A helix-borne tyrosine, able to offer both an aromatic ring and a hydrogen bond, stands out in a site otherwise rich in aliphatic and charged residues. The target is large ribosomal subunit protein eL20 from an unclassified Candidatus Bathyarchaeota, possibly just one domain of it, and the binder is a nanobody of 120 residues. Every structure and binding outcome here is a computed prediction, not a measurement.

Target sequence: MESSGSPSPRGGELSEVKLYRIKGEIRKPQLLEPMRFEKEIPATRLRDALEKIYCDLGSRHRAKRFQIKILEVEEIERGENL

Starting nanobody: QVKLQQSGGGLVQPGGSLRLSCAASESDEEIILTGWYRQAPGNQRELVATINYIGVTAYADSVKGRFTISRDNAKNTVYLQMNNLEPGDTAVYYCNLVALDSDGNMYRYWGQGTQVTVSS

Predicted starting complex, target first:
Amino acid sequence: MESSGSPSPRGGELSEVKLYRIKGEIRKPQLLEPMRFEKEIPATRLRDALEKIYCDLGSRHRAKRFQIKILEVEEIERGENL
Amino acid sequence: QVKLQQSGGGLVQPGGSLRLSCAASESDEEIILTGWYRQAPGNQRELVATINYIGVTAYADSVKGRFTISRDNAKNTVYLQMNNLEPGDTAVYYCNLVALDSDGNMYRYWGQGTQVTVSS
């Protein structure tokens, strides 16, 4: 069974790496107020950028996935895409 | 291509409840993040609530504890349950959906808008 049916060009070879701005909060019981974050993550897909965020915040702040709240995502164009 | 159809708005007295619905058409695109935004006349559109692809929810401070976002995968529909409504909740509510196609391109879709009016 094919895990990917689409022939992807090798993403990110020249101009397919995108920059994603991801805003959110970490909410943990010991925090009086949510810890807000805003990260700009290079990735070929938004899902990959989100996974990097989960891994980074999980490691740095010991935040579980359910504690990491995604509020906004956007794709920021980079000059090399032009 | 995803099309969004909203329903469920209306006029309600303070303290009342409404449930908004946002039905997404069937698509090969993968839904990553769904949210509700609202815009009152003369104001900027503001985020109300989100639910992401692993089911994690987030809320604006102004609605936390009163509003609940949820998803019914069988109906391909996202809901916003709004309890204890206040006049300040009066706005046009828009659902917004971020999806990926099989090539990884990101697409953003907006519903048509649903008026919610809270007045005595």
């Amino acid at each position: 069974m094919e895990s990917s049916g689409s022939p992807s060009p090798r993403g990110g070879e020249l101009s397919e790496v995108k920059l994603y701005r991801i805003k959110g909060e970490i909410r943990k019981p010991q925090l009086l107020e949510p810890m807000r974050f805003e990260k700009e993550i290079p990735a070929t897909r938004l899902r990959d950028a989100l996974e990097k965020i989960y891994c980074d915040l999980g490691s740095r702040h010991r935040a579980k996935r359910f504690q990491i709240k995604i509020l906004e995502v956007e794709e920021i164009e980079r000059g090399e895409n032009l | 291509q995803v099309k969004l159809q909203q329903s469920g708005g209306g006029l309600v007295q303070p303290g009342g409840s409404l449930r908004l619905s946002c039905a997404a058409s069937e698509s090969d695109e993968e839904i990553i993040l769904t949210g509700w935004y609202r815009q009152a006349p003369g104001n900027q559109r503001e985020l109300v609530a989100t639910i992401n692809y692993i089911g994690v929810t987030a809320y604006a401070d102004s609605v936390k504890g009163r509003f609940t976002i949820s998803r019914d995968n069988a109906k391909n529909t996202v809901y916003l349950q709004m309890n204890n409504l206040e006049p300040g909740d009066t706005a046009v509510y828009y659902c917004n959906l971020v999806a990926l196609d099989s090539d990884g391109n990101m697409y953003r879709y907006w519903g048509q808008g649903t008026q919610v009016t809270v007045s005595s």

Numbering is sequential along each chain, without an antibody scheme. Changes are always to the binder, and each design is built from and compared with the best design so far. At first that is the starting nanobody, which cannot be placed on the target with confidence.

Does I32T+T50I+R108P make the binder less effective at binding the target? Yes, it is predicted to be less effective. The changes put a polar residue in CDR1, remove a hydroxyl from CDR2 and replace a CDR3 charge with rigid proline. Neither design has a reliable pose, so contacts cannot explain the decline.

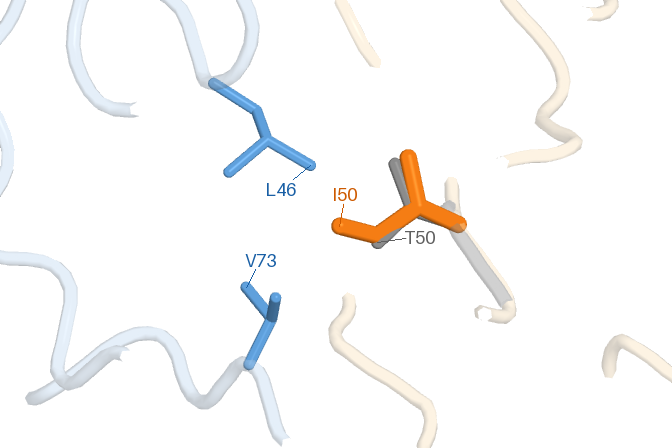
T50I near target Leu46 and Val73, with the old binder overlaid on the new pose, the old side chain gray, the new one orange and target residues blue. In every panel, a dashed line is a polar contact in that particular model; the discussion ignores those that don't recur across predictions.

Is the binder worse after I32R? Yes, it is predicted to bind worse. A branched hydrocarbon in CDR1 becomes long and positively charged. Position 32 may prefer a nonpolar residue, but no dependable pose supports that inference, and the starting design stays.

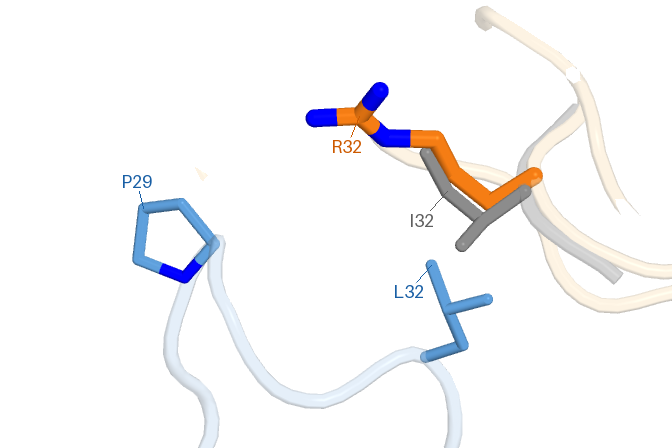
I32R near target Pro29 and Leu32, with the old binder overlaid on the new pose.

What consequence does S102R+D103S+G104D have? Predicted binding becomes stronger, and these CDR3 changes are kept. A credible pose emerges, with the new Asp104 against the target's Arg45, while Arg102 and Ser103 make no consistent contact. An acid plausibly suits that basic neighbour, though the gain belongs to the three changes together.

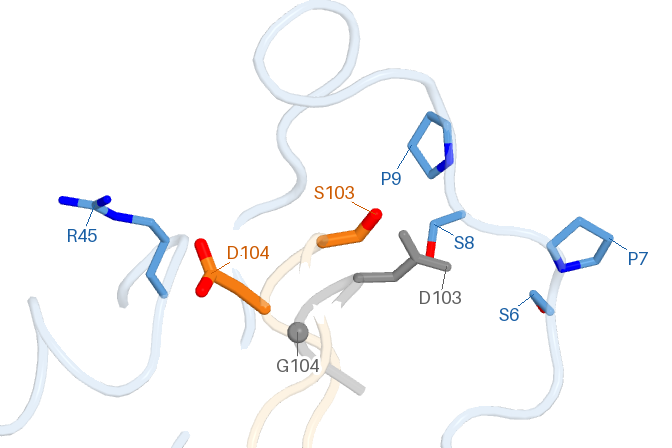
G104D and D103S with target Arg45 and the stretch from Ser6 to Pro9.

Does A58V+L100F+Y107M represent an improvement? No, the prediction is a large regression, with no trustworthy pose. Ala58 in CDR2 rests against the target's Lys69, and Leu100 in CDR3 against its Leu46, while Tyr107 has no lasting contact. Both touching residues grow, so crowding is a possible cause.

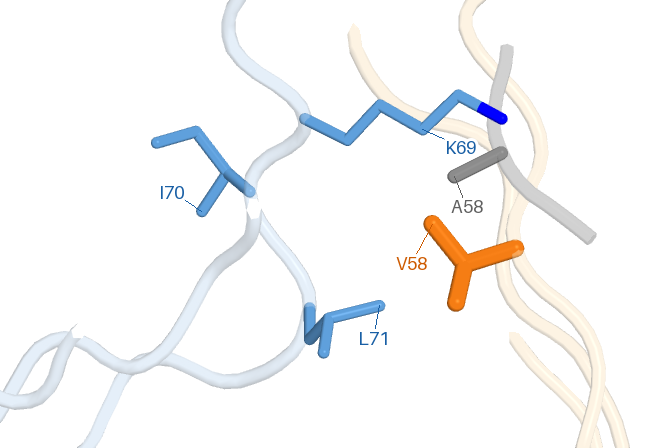
A58V beside target Lys69, Ile70 and Leu71.

Would Y53I+T57W+A58Q strengthen, weaken or preserve binding? By this estimate it weakens binding greatly, and the placement becomes uncertain. In CDR2, Tyr53 lies against the target's helical Arg47 and Leu50, Thr57 hydrogen-bonds through its backbone to target Lys69, and Ala58 touches the same lysine. Losing the ring or adding bulk beside that strand could each be responsible.

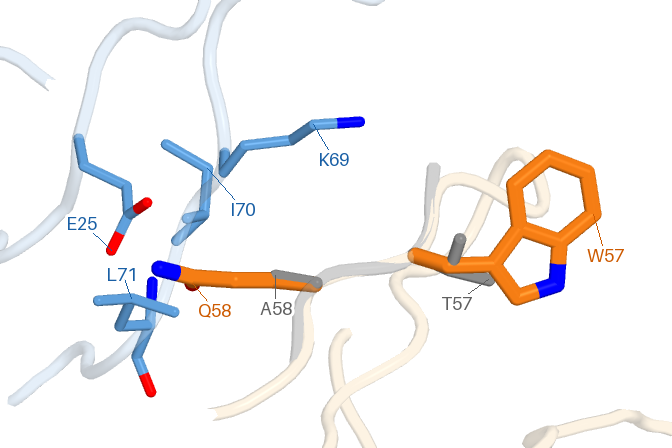
A58Q and T57W modelled onto the earlier pose, near target Glu25, Lys69, Ile70 and Leu71.

Does L33F+A58S+L100E render the binder less effective? No, it is predicted to be more effective, and becomes the best design so far. In CDR1, Leu33 touches target Glu72 and Val73, whereas Phe33 spreads over Ile70, Leu71 and Val73, a greasy strand well suited to a ring. Ser58 keeps the Lys69 contact. Glu100 trades leucine's packing with target Leu46 for a hydrogen bond to that residue's backbone and contact with Arg45.

Elsewhere, binder Ile54 gains contact with target Tyr54 and Arg65, and Asp104 hydrogen-bonds to target Ser15, while binder Val56 leaves Lys69. No single change can claim the credit.

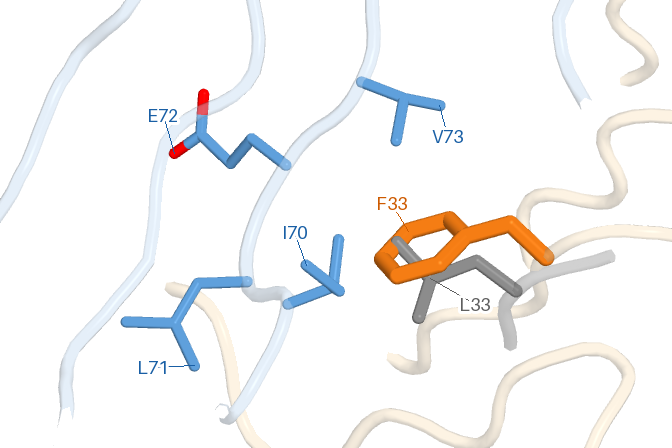
L33F against target Ile70, Leu71, Glu72 and Val73.

Is the binder worse after E30I+E100D+M106L? Yes, it is predicted to bind far worse, with no settled pose. Isoleucine cannot make the salt bridge from Glu30 in CDR1 to target Arg47. Aspartate may be too short to reach the Leu46 backbone as Glu100 does. Branched leucine may also fit poorly where flexible Met106, in CDR3, lies among target Tyr20, Leu46, Glu74 and Glu75.

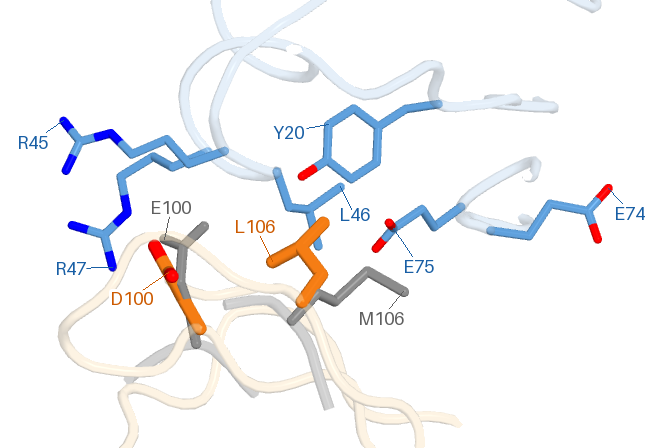
M106L and E100D modelled onto the earlier pose, with target Tyr20, Arg45, Leu46, Arg47, Glu74 and Glu75.

What does I32M+M106K+R108T do to binding? Predicted binding becomes much weaker, and confidence in the pose disappears. The binder's Ile32 and Met106 both touch target Leu46, and Arg108 hydrogen-bonds to the backbone of target Val73. Lysine might suit the nearby glutamates but brings charge to a partly nonpolar patch, and threonine lacks arginine's reach.

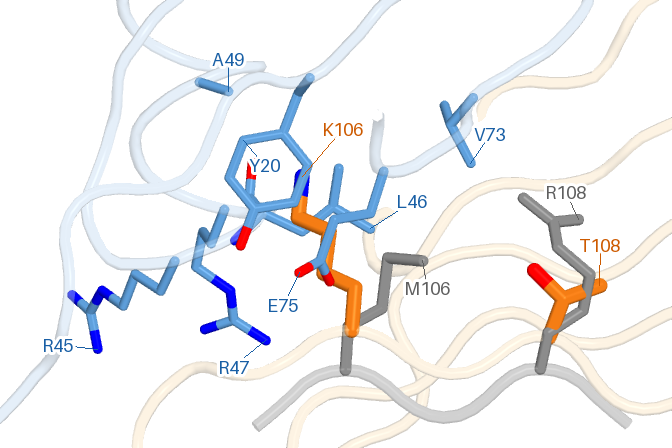
M106K and R108T modelled onto the earlier pose, with target residues including Tyr20, Leu46, Val73 and Glu75.

Is F33L+Y53T+N105I an improvement? No, it is a large predicted regression that leaves the pose unresolved. Two rings go at once: Phe33 from the target's strand, and Tyr53 from its Arg47 and Leu50. Asn105 in CDR3 only grazes target Lys18. Since Leu33 allows a credible pose in an earlier design, its return is unlikely to be the whole explanation.

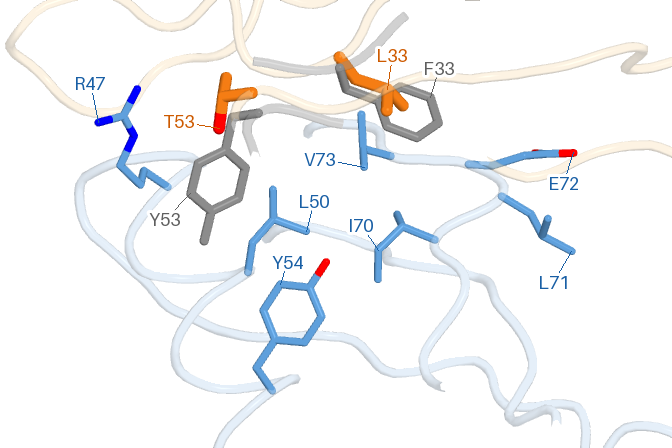
F33L and Y53T modelled onto the earlier pose, with target Arg47, Leu50, Tyr54 and Ile70 through Val73.

Does V56N strengthen, weaken or preserve binding? It strengthens binding, by this estimate, and is carried forward. Val56 in CDR2 leans on target Phe66, whereas Asn56 hydrogen-bonds to the backbone of Arg65. Binder Ile54 loses its Arg65 contact, yet the trade is favorable, suggesting that a short amide serves this spot better than a small hydrophobe.

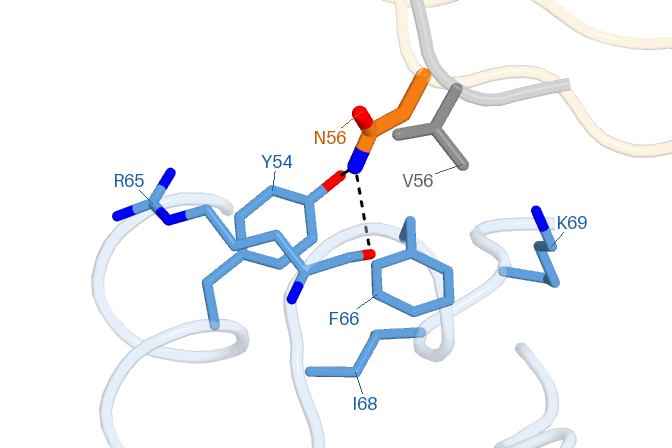
V56N with target Tyr54, Arg65, Phe66, Ile68 and Lys69.

Does T50S+Y53R+N56Q make the binder less effective? Yes, far less effective in the prediction, with no convincing placement. All three original residues hydrogen-bond to the target: Thr50 to the Ile70 backbone, Tyr53 to Glu51, and Asn56 to the Arg65 backbone. Serine keeps the hydroxyl and glutamine the amide, but their shapes differ, and arginine removes the ring. Their effects cannot be separated here.

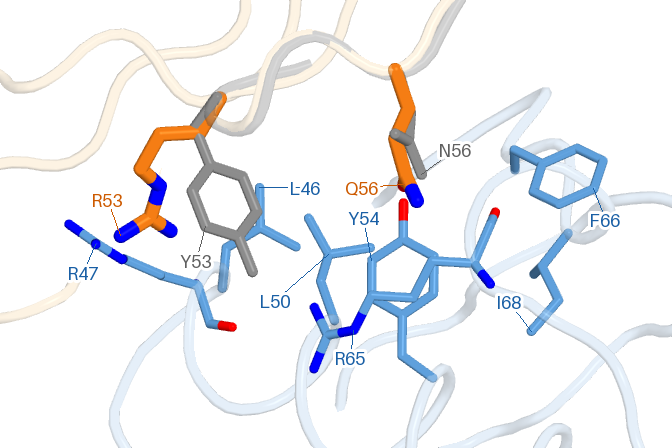
Y53R and N56Q modelled onto the earlier pose, with target residues including Arg47, Leu50, Tyr54 and Arg65.

Is the binder worse after F33A+R102Q+S103A? Yes, it is expected to bind much worse, and its pose becomes unreliable. Arg102 has no regular partner and Ser103 merely brushes target Ser15. The likeliest cause, though not isolated, is that alanine cannot cover target Ile70, Leu71 and Val73 as Phe33 does.

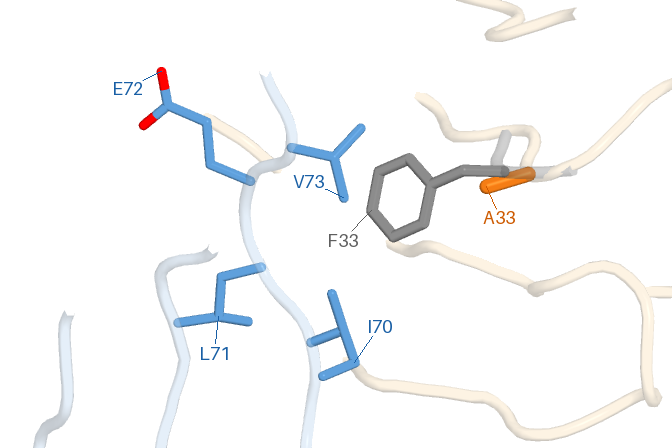
F33A modelled onto the earlier pose, beside target Ile70 through Val73.

What follows from S58T+E100R+S103G? Computed binding becomes far weaker, without a well-defined pose. Glu100 sits against target Arg45 and Leu46 and bonds to the latter's backbone, so arginine there probably loses the bond and meets a like charge. Threonine also adds a branch beside target Lys69, and glycine may loosen CDR3 near target Ser15.

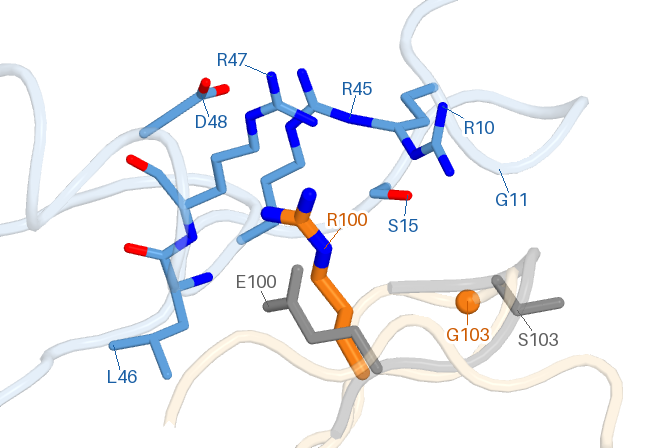
E100R and S103G modelled onto the earlier pose, with target residues including Ser15, Arg45, Leu46 and Arg47.

Does R108F represent an improvement? No, this change alone brings a large predicted regression and an uncertain pose. Phenylalanine's side chain cannot replace the hydrogen bond from Arg108 to the target's Val73 backbone. It also removes a positive charge near target Glu74 and Glu75. The position appears to need a long hydrogen-bond donor.

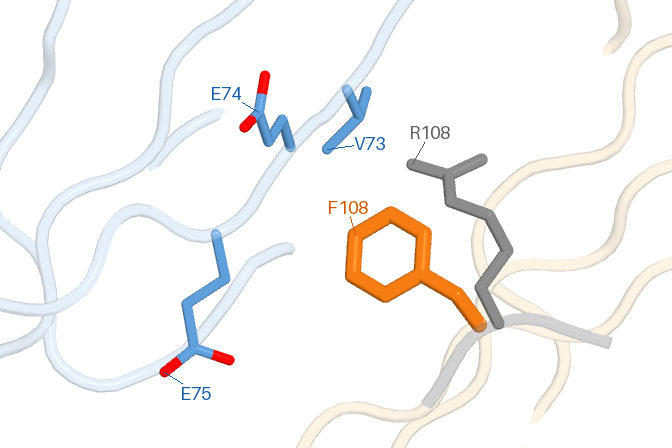
R108F near target Val73, Glu74 and Glu75.

Is Y53R likely to strengthen, weaken or preserve binding? It weakens binding sharply, by this estimate, and the pose is no longer dependable. Tyr53 both lies against target Arg47 and Leu50 and hydrogen-bonds to Glu51. Arginine could pair with that glutamate, but it lacks the ring and brings a positive charge toward Arg47. This change could by itself account for the T50S+Y53R+N56Q result.

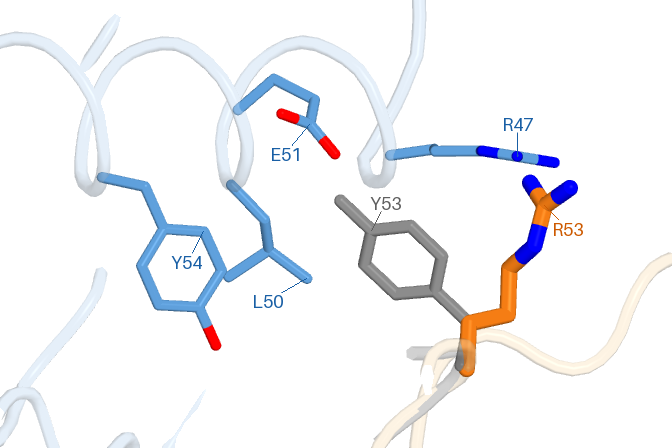
Y53R modelled onto the earlier pose, with target Arg47, Leu50, Glu51 and Tyr54.

Does T34A+N52T render the binder less effective? No, it is predicted to be more effective, and both changes are kept. In CDR2, Thr52 retains the hydrogen bond Asn52 makes to target Tyr54 and adds contact with Ile70, plausibly through its methyl group. Position 34 in CDR1 has no persistent target contact before or after, but could act indirectly. Binder Ile32 also gains contact with target Arg47, and Thr50 with Leu71.

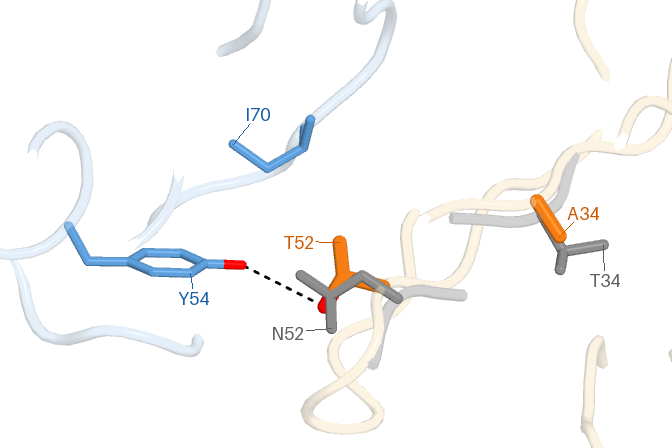
N52T and T34A with target Tyr54 and Ile70.

This design is the best overall, with a confidently modelled interface and far better predicted binding than the start. It carries L33F+T34A+N52T+V56N+A58S+L100E+S102R+D103S+G104D.

Final nanobody: QVKLQQSGGGLVQPGGSLRLSCAASESDEEIIFAGWYRQAPGNQRELVATITYIGNTSYADSVKGRFTISRDNAKNTVYLQMNNLEPGDTAVYYCNLVAEDRSDNMYRYWGQGTQVTVSS

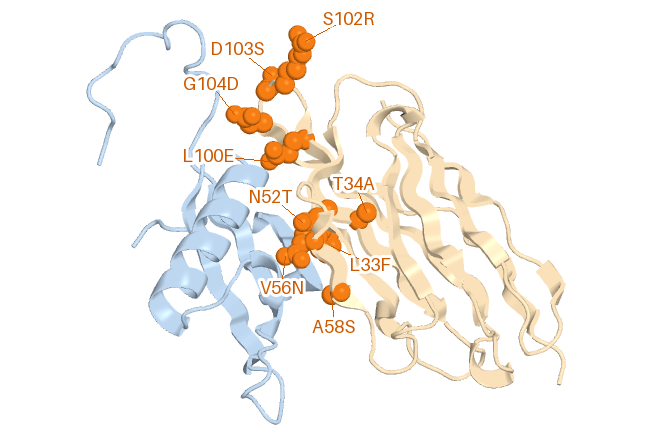
The final complex, with the target pale blue, the binder pale orange and side chains that differ from the start as orange spheres.

The predictions favor a binder that covers the target's nonpolar patches while hydrogen-bonding to its backbone. The clearest evidence, from single changes, supports Tyr53 against target Arg47, Leu50 and Glu51, a short amide at 56 for the Arg65 backbone, and Arg108 for the Val73 backbone.

Grouped changes and modelled contacts suggest the rest. The target's strand from Lys69 to Val73 suits an aromatic ring at binder position 33, threonines at 50 and 52 (the latter also bonding to target Tyr54), and a small residue at 58. Target Leu46 suits the nonpolar Ile32 and Met106. Acids at 30, 100 and 104 complement target Arg47 and Arg45.

The predictions argue against arginine at 32 or 53 and phenylalanine at 108. Less certainly, they discourage shrinking the rings at 33 and 53, shortening Glu100 or reversing its charge, and adding bulk at 57 and 58.